Interviewer: The target is the DUF2624 domain-containing protein from Beduini massiliensis.

Target sequence: MNLKENYLHIQSLTLSKLKRICQDYQCRINDYDLNIILQIIKNNVYALVTAHYHPVLYNEIEKETNISVCHQFKPIIQDSILLF

Starting minibinder: SKNLTPKEREDLKEELVADIKLAEELKKKIKALKKEYAAIKAEKPGSKASKADKKFLMFKVGGYIDFAIALRKEVLEEIAEIKALLA

Structure prediction before any mutation:
Amino acid sequence: MNLKENYLHIQSLTLSKLKRICQDYQCRINDYDLNIILQIIKNNVYALVTAHYHPVLYNEIEKETNISVCHQFKPIIQDSILLF
Amino acid sequence: SKNLTPKEREDLKEELVADIKLAEELKKKIKALKKEYAAIKAEKPGSKASKADKKFLMFKVGGYIDFAIALRKEVLEEIAEIKALLA
């Protein structure tokens, strides 16, 4: 895996792109919460690229939003859809 | 003595500038994260809940340190490769 390519890809990720992915996963997450998730992902790319650290993302999302939002977004993280 | 088109040469120069900036940013981040890690490690938990919080924070920050070091190593290797191609 090229860490630089994935890092830069995530840093360029937009709310619009994330909304499209959520639609495909049938997530019902409002724009406010989705922007929080986007910032959490950009601040914790290491946890996205290394499955062992996925619990860091789950913890941050749940704390900054709620358990329902975290549950809905979890498959997007687990399926590695945001990565090359 | 490389057979680079003008476009390829300009793209490599742009990537080199970006990589140098990224490597420097990562160096600063690693230094800050190591300070944070040491501060967390030095804290004495006052309860079972604060002990669990400490353990989780060390896990989080330690993972970020490892990633940042690996990323910077990759970026530094690319810098050397680009410089060789542009020489």

Designer: Every structure and binding outcome here comes from computation, not from measurement.

Interviewer: The first round changes the binder's glycine 63 to phenylalanine, phenylalanine 67 to alanine and glutamate 74 to tryptophan. On the target, Gly63 grazes Tyr46 and Tyr53, Phe67 rests against Tyr7, Tyr46 and Val49, and Glu74 touches Asn2 and Leu3 and hydrogen-bonds to the backbone of Leu3 and Lys4. Would the variant bind any differently?

Designer: Yes, far more weakly, the predictions say, with no reliable bound structure. Crowding, lost packing or lost hydrogen bonds could each contribute.

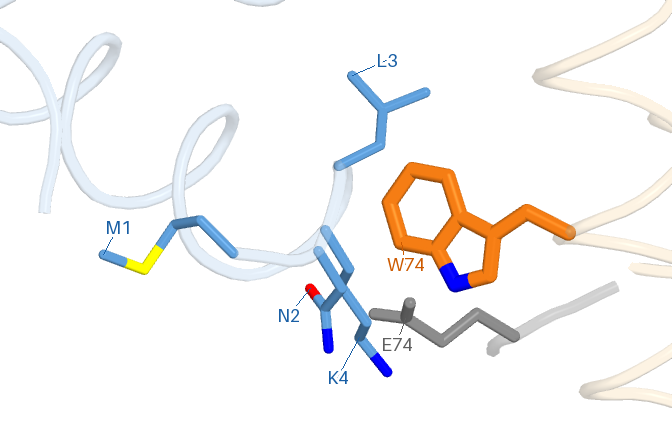
Glutamate 74 to tryptophan near target Asn2, Leu3 and Lys4, with the old side chain gray, the new one orange and target residues blue. In every panel, a dashed line is a polar contact in that particular model; the text goes by what most predictions agree on, which may be fewer bonds.

Interviewer: Next come aspartate 19 to asparagine, phenylalanine 59 to lysine and glycine 63 to glutamate. Asp19 forms a salt bridge with target Lys4, Phe59 lies against target His52, Tyr53 and Val56, and Gly63 sits by the target's tyrosines. Would this variant lose grip?

Designer: Yes, its predicted grip loosens greatly, and it finds no convincing placement. Removing a salt bridge's charge while adding charges beside a largely nonpolar patch is plausibly costly.

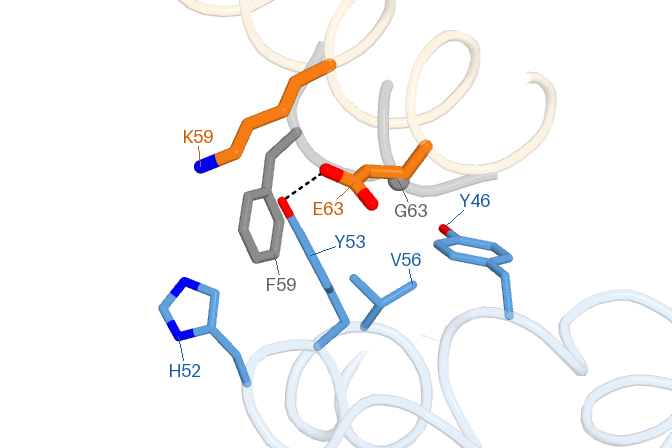
Glycine 63 to glutamate and phenylalanine 59 to lysine, with target Tyr46, His52, Tyr53 and Val56.

Interviewer: Imagine phenylalanine 56 to tyrosine, phenylalanine 59 to tyrosine and glutamate 74 to serine. Phe56 leans on target Val56 and Asn59, Phe59 covers the patch around target Tyr53, and Glu74 holds the target's backbone. How would affinity compare?

Designer: Predicted affinity is lower. Tyr56 adds hydrogen bonds to target Asn59 and Glu60, and Tyr59 bonds to the backbone of target His52, but Ser74 only brushes target Asn2 and Lys4. Losing glutamate's backbone bonds may outweigh the gains, though no mutation is isolated.

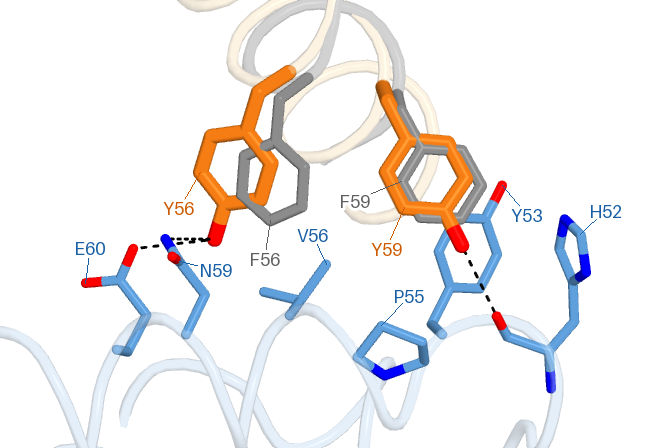
Phenylalanines 56 and 59 to tyrosine, with target His52, Tyr53, Val56, Asn59 and Glu60.

Interviewer: Take glutamate 15 to aspartate, glycine 63 to methionine and phenylalanine 67 to valine. Glu15 pairs with target Lys4, while Gly63 and Phe67 flank target Tyr46. Tell me whether binding changes.

Designer: It seems to: modelled binding weakens greatly, leaving no dependable complex. Aspartate shortens the reach, methionine needs room and valine covers less than a ring, so there are several suspects.

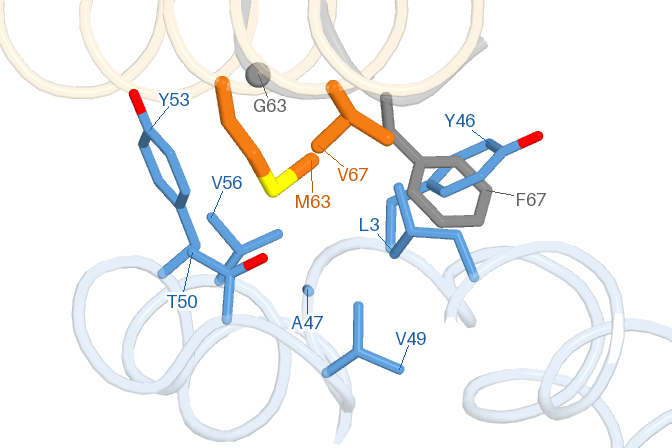
Phenylalanine 67 to valine and glycine 63 to methionine, with target Tyr46, Val49 and Tyr53.

Interviewer: Leu71, in the binder's second helix, nestles against target Leu3, Lys4 and Tyr7. Should leucine 71 to lysine be avoided?

Designer: Yes, predicted binding drops sharply. Lys71 hardly reaches target Leu3 and Tyr7. New hydrogen bonds appear elsewhere, but Glu15 loses its salt bridge and Phe67 leaves target Tyr7. A positive charge probably suits neither this greasy spot nor the neighboring target Lys4.

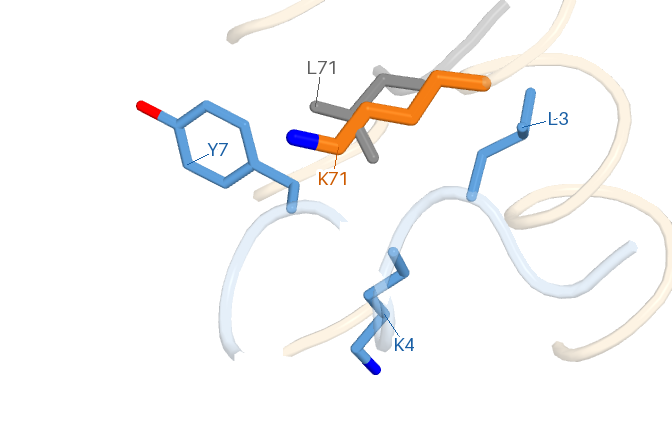
Leucine 71 to lysine, with target Leu3, Lys4 and Tyr7.

Interviewer: Would phenylalanine 59 to isoleucine, replacing the ring against target His52, Tyr53 and Val56, change binding from the best design so far?

Designer: Yes, it is predicted to bind more weakly. Ile59 keeps only target Tyr53. It is still hydrophobic, but apparently too small to span the patch.

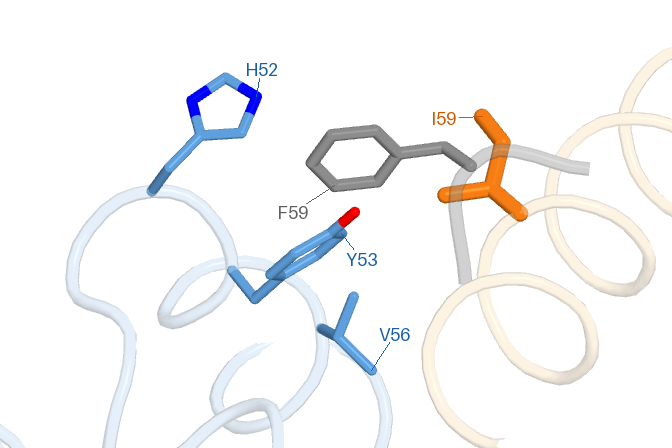
Phenylalanine 59 to isoleucine, with target His52, Tyr53 and Val56.

Interviewer: Now glycine 63 to serine, alanine 70 to threonine and glutamate 78 to glutamine. Gly63 skims the target's tyrosines, Ala70 skims target Leu3, and Glu78 lies along target Lys4 in a salt bridge. Would the grip loosen?

Designer: Yes, greatly, in the prediction. Ser63 meets target Tyr53, Thr70 meets target Leu3 and Tyr46, and Gln78 keeps just a hydrogen bond to target Lys4. Glu15 loses its salt bridge, while Lys60 and Tyr64 lose their contacts with target Tyr46. The added bulk may shift the binder, and the lost charge may hurt too.

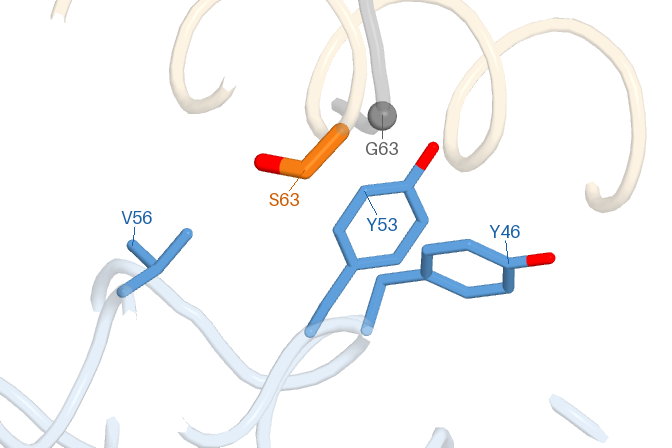
Glycine 63 to serine, with target Tyr46, Tyr53 and Val56.

Interviewer: Imagine only phenylalanine 56 to methionine, where the ring meets target Val56 and Asn59. How would affinity compare?

Designer: Computed affinity is lower. Met56 touches the same residues, so the contacts don't explain it. A rigid ring may fit better than a flexible chain.

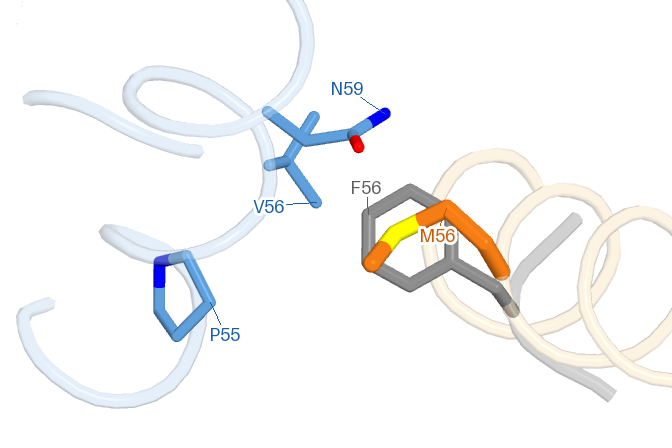
Phenylalanine 56 to methionine, with target Pro55, Val56 and Asn59.

Interviewer: Tell me whether glycine 63 to phenylalanine alone affects binding, given glycine's light contact with target Tyr46 and Tyr53.

Designer: It seems to: predicted binding is far weaker, with no credible bound arrangement. This mutation could by itself account for the first round. Glycine probably lets the helix lie close to the target, leaving no room for a ring.

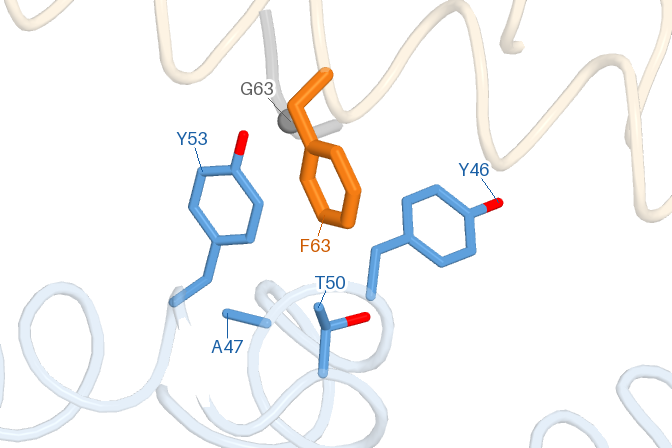
Glycine 63 to phenylalanine, with target Tyr46, Ala47, Thr50 and Tyr53.

Interviewer: Asp19, in the binder's first helix, pairs with target Lys4. Should aspartate 19 to glutamate be avoided?

Designer: Yes, computed binding falls steeply. Glu19 keeps the salt bridge and Phe67 gains target Leu3, but Glu15 loses its own bridge. The longer side chain may displace that neighbor from the shared lysine.

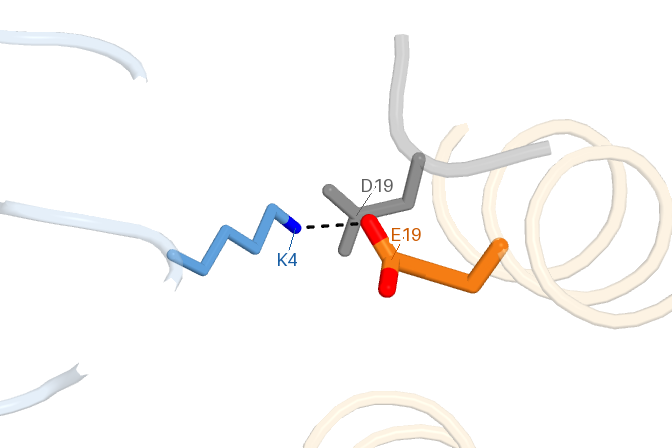
Aspartate 19 to glutamate, with target Lys4.

Interviewer: Tyr64 rests on target Tyr46. Would tyrosine 64 to isoleucine make any difference?

Designer: Yes, predicted binding is weaker. Ile64 still touches target Tyr46 and Asp66 gains a hydrogen bond to target Tyr53, but Leu71 loses target Tyr7. A branched side chain may seat the helix less well than a flat ring.

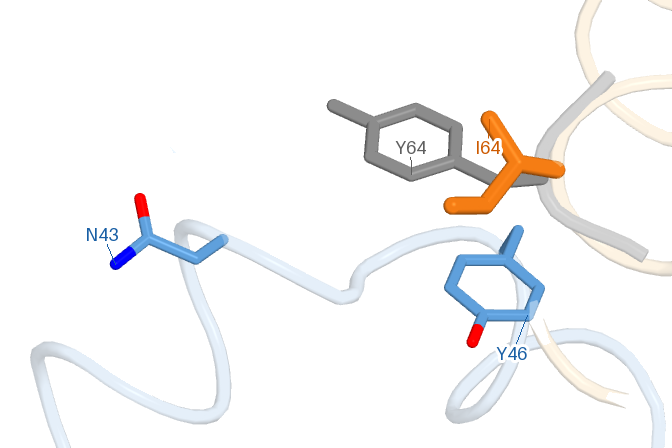
Tyrosine 64 to isoleucine, with target Asn43 and Tyr46.

Interviewer: Consider lysine 60 to arginine, alanine 70 to methionine and leucine 71 to aspartate. Lys60 touches target Val56, pairs with target Glu60 and bonds through its own backbone to target Tyr46. Ala70 and Leu71 border target Leu3. Would this variant lose grip?

Designer: Yes, the expected loss is large, and no trustworthy complex emerges. I suspect Asp71, since the other charge tried there also fares poorly, but the accompanying mutations could matter.

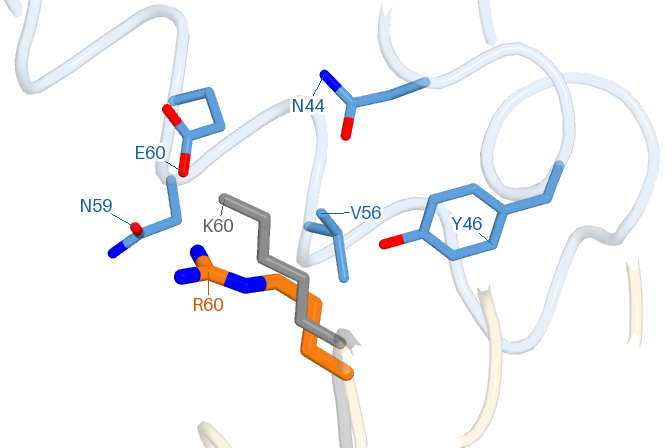
Lysine 60 to arginine, laid onto the earlier design's pose, with target Tyr46, Val56 and Glu60.

Interviewer: Imagine just tyrosine 64 to histidine, again beside target Tyr46. How would affinity compare?

Designer: Predicted affinity is higher, making this the best design so far, and His64 carries forward in place of the starting tyrosine. It touches the same target residue, so the contacts offer no explanation. A smaller ring that remains flat may fit more comfortably.

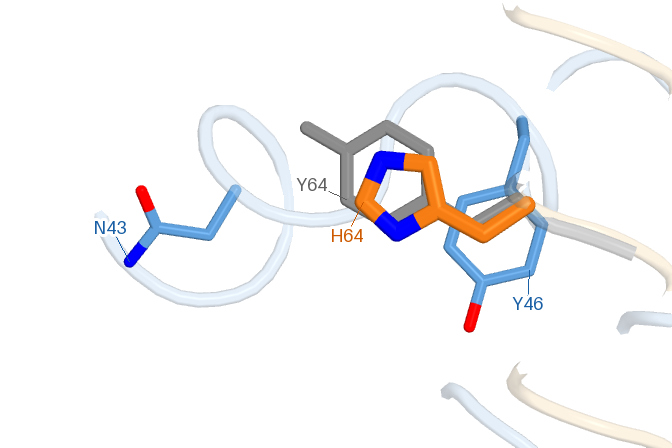
Tyrosine 64 to histidine, with target Asn43 and Tyr46.

Interviewer: Tell me whether lysine 60 to proline affects binding, given that residue's links to target Tyr46, Val56 and Glu60.

Designer: It doesn't appear to: the prediction is about the same, so lysine stays. Pro60 keeps only target Val56, which Phe56 and Phe59 both lose, and Phe56 also leaves target Asn59. The contacts don't explain the tolerance, especially as proline usually strains helices, but the salt bridge may be dispensable.

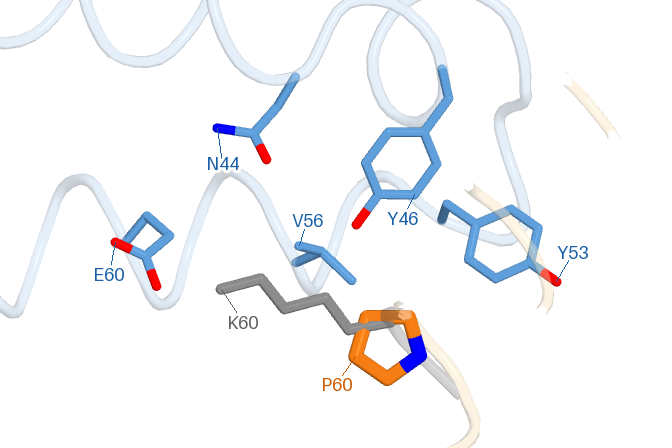
Lysine 60 to proline, with target Tyr46, Val56 and Glu60.

Interviewer: Next are lysine 60 to tyrosine, phenylalanine 67 to leucine and glutamate 81 to isoleucine. Lys60 has those same links, Phe67 now covers target Tyr7, Val45, Tyr46 and Val49, and Glu81 has no lasting contact. Should this combination be avoided?

Designer: Yes, predicted binding drops greatly, with no well-defined complex. Tyr60 may crowd the interface or Leu67 may underfill it. Every Phe67 replacement so far fares poorly, though always alongside other mutations.

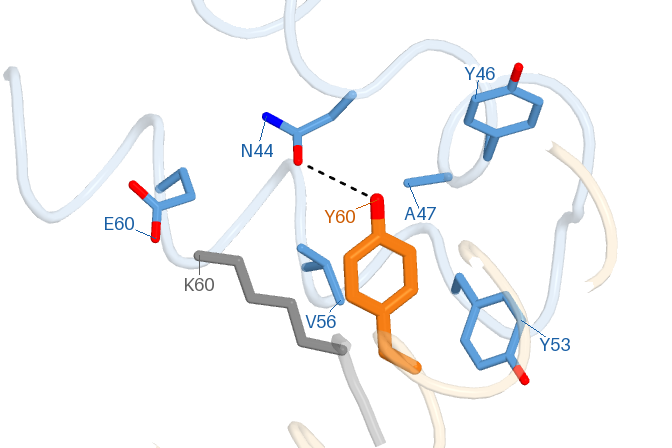
Lysine 60 to tyrosine, with target Tyr46, Tyr53, Val56 and Glu60.

Interviewer: Take phenylalanine 56 to tyrosine, alanine 68 to phenylalanine and alanine 70 to leucine. Phe56 meets target Val56 and Asn59, Ala68 makes no consistent contact, and Ala70 grazes target Leu3. Would binding differ from the best design so far?

Designer: Yes, it is predicted to be stronger, and all three carry forward. Tyr56 keeps its packing and hydrogen-bonds to target Asn59 and Glu60, Phe68 reaches target Tyr7, and Leu70 still only grazes target Leu3. The hydroxyl and the added ring could both help, but neither earns the credit alone.

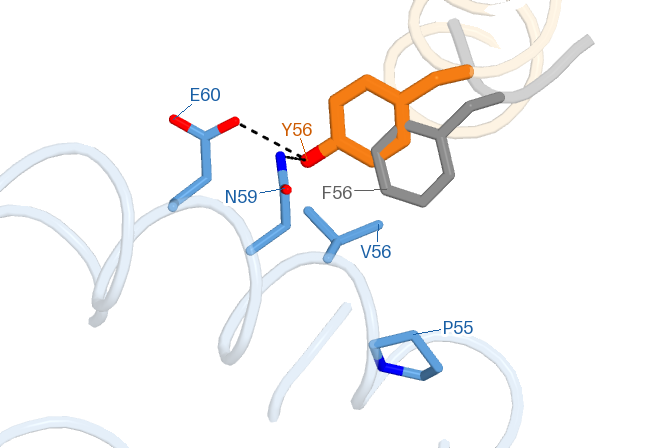
Phenylalanine 56 to tyrosine, with target Val56, Asn59 and Glu60.

Interviewer: On this background, Asp19 still pairs with target Lys4. Would aspartate 19 to glutamate loosen the grip?

Designer: Yes, the modelled grip loosens, though less severely than before. Glu19 keeps the bridge, and both it and Leu22 press against target Lys4. But Glu15 again loses its bridge, and Phe67 loses target Val45. The repetition supports the idea that the acids interfere with each other.

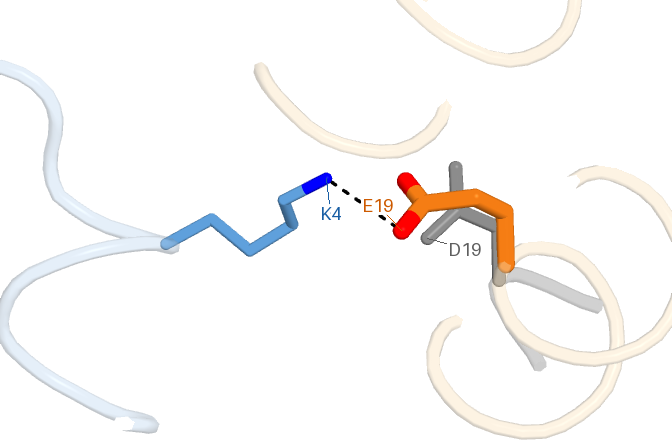
Aspartate 19 to glutamate, with target Lys4.

Interviewer: Which design is best overall?

Designer: The one carrying Tyr56, His64, Phe68 and Leu70. It is predicted to bind far better than the start, with a confidently modelled interface.

Final sequence: SKNLTPKEREDLKEELVADIKLAEELKKKIKALKKEYAAIKAEKPGSKASKADKKYLMFKVGGHIDFFILLRKEVLEEIAEIKALLA

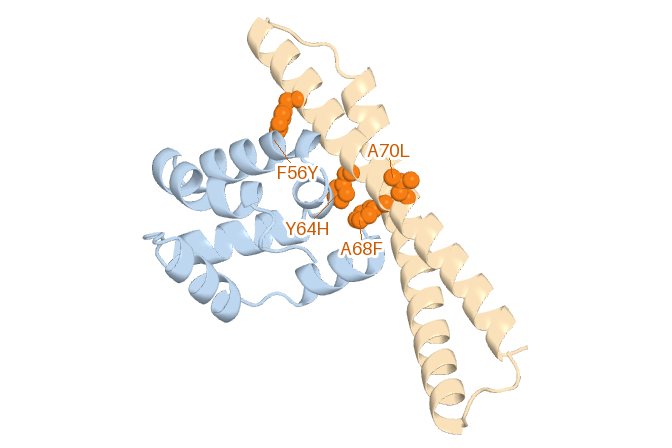
The whole final complex, with the target pale blue, the binder pale orange and side chains that differ from the start as orange spheres.

Interviewer: What does this target want from a binder?

Designer: The predictions favor acids around target Lys4, namely the binder's Glu15, Asp19 and Glu78, with position 19 kept short. Glu74 holds the target's nearby backbone. Along the binder's second helix, they favor hydrophobic Phe67 and Leu71 against the region of target Leu3, Tyr7 and Val49, possibly helped by Phe68. They also favor rings: histidine at 64 against target Tyr46, phenylalanine at 59 against target His52, Tyr53 and Val56, and an aromatic at 56, where tyrosine can reach target Asn59 and Glu60. Lys60's salt bridge seems less essential.

They disfavor bulk at position 63, where glycine fares best, charge at 71, and non-aromatic replacements at 56, 59 and 64. Shrinking Phe67 or replacing Glu74 also looks risky, though that evidence comes only from combined mutations.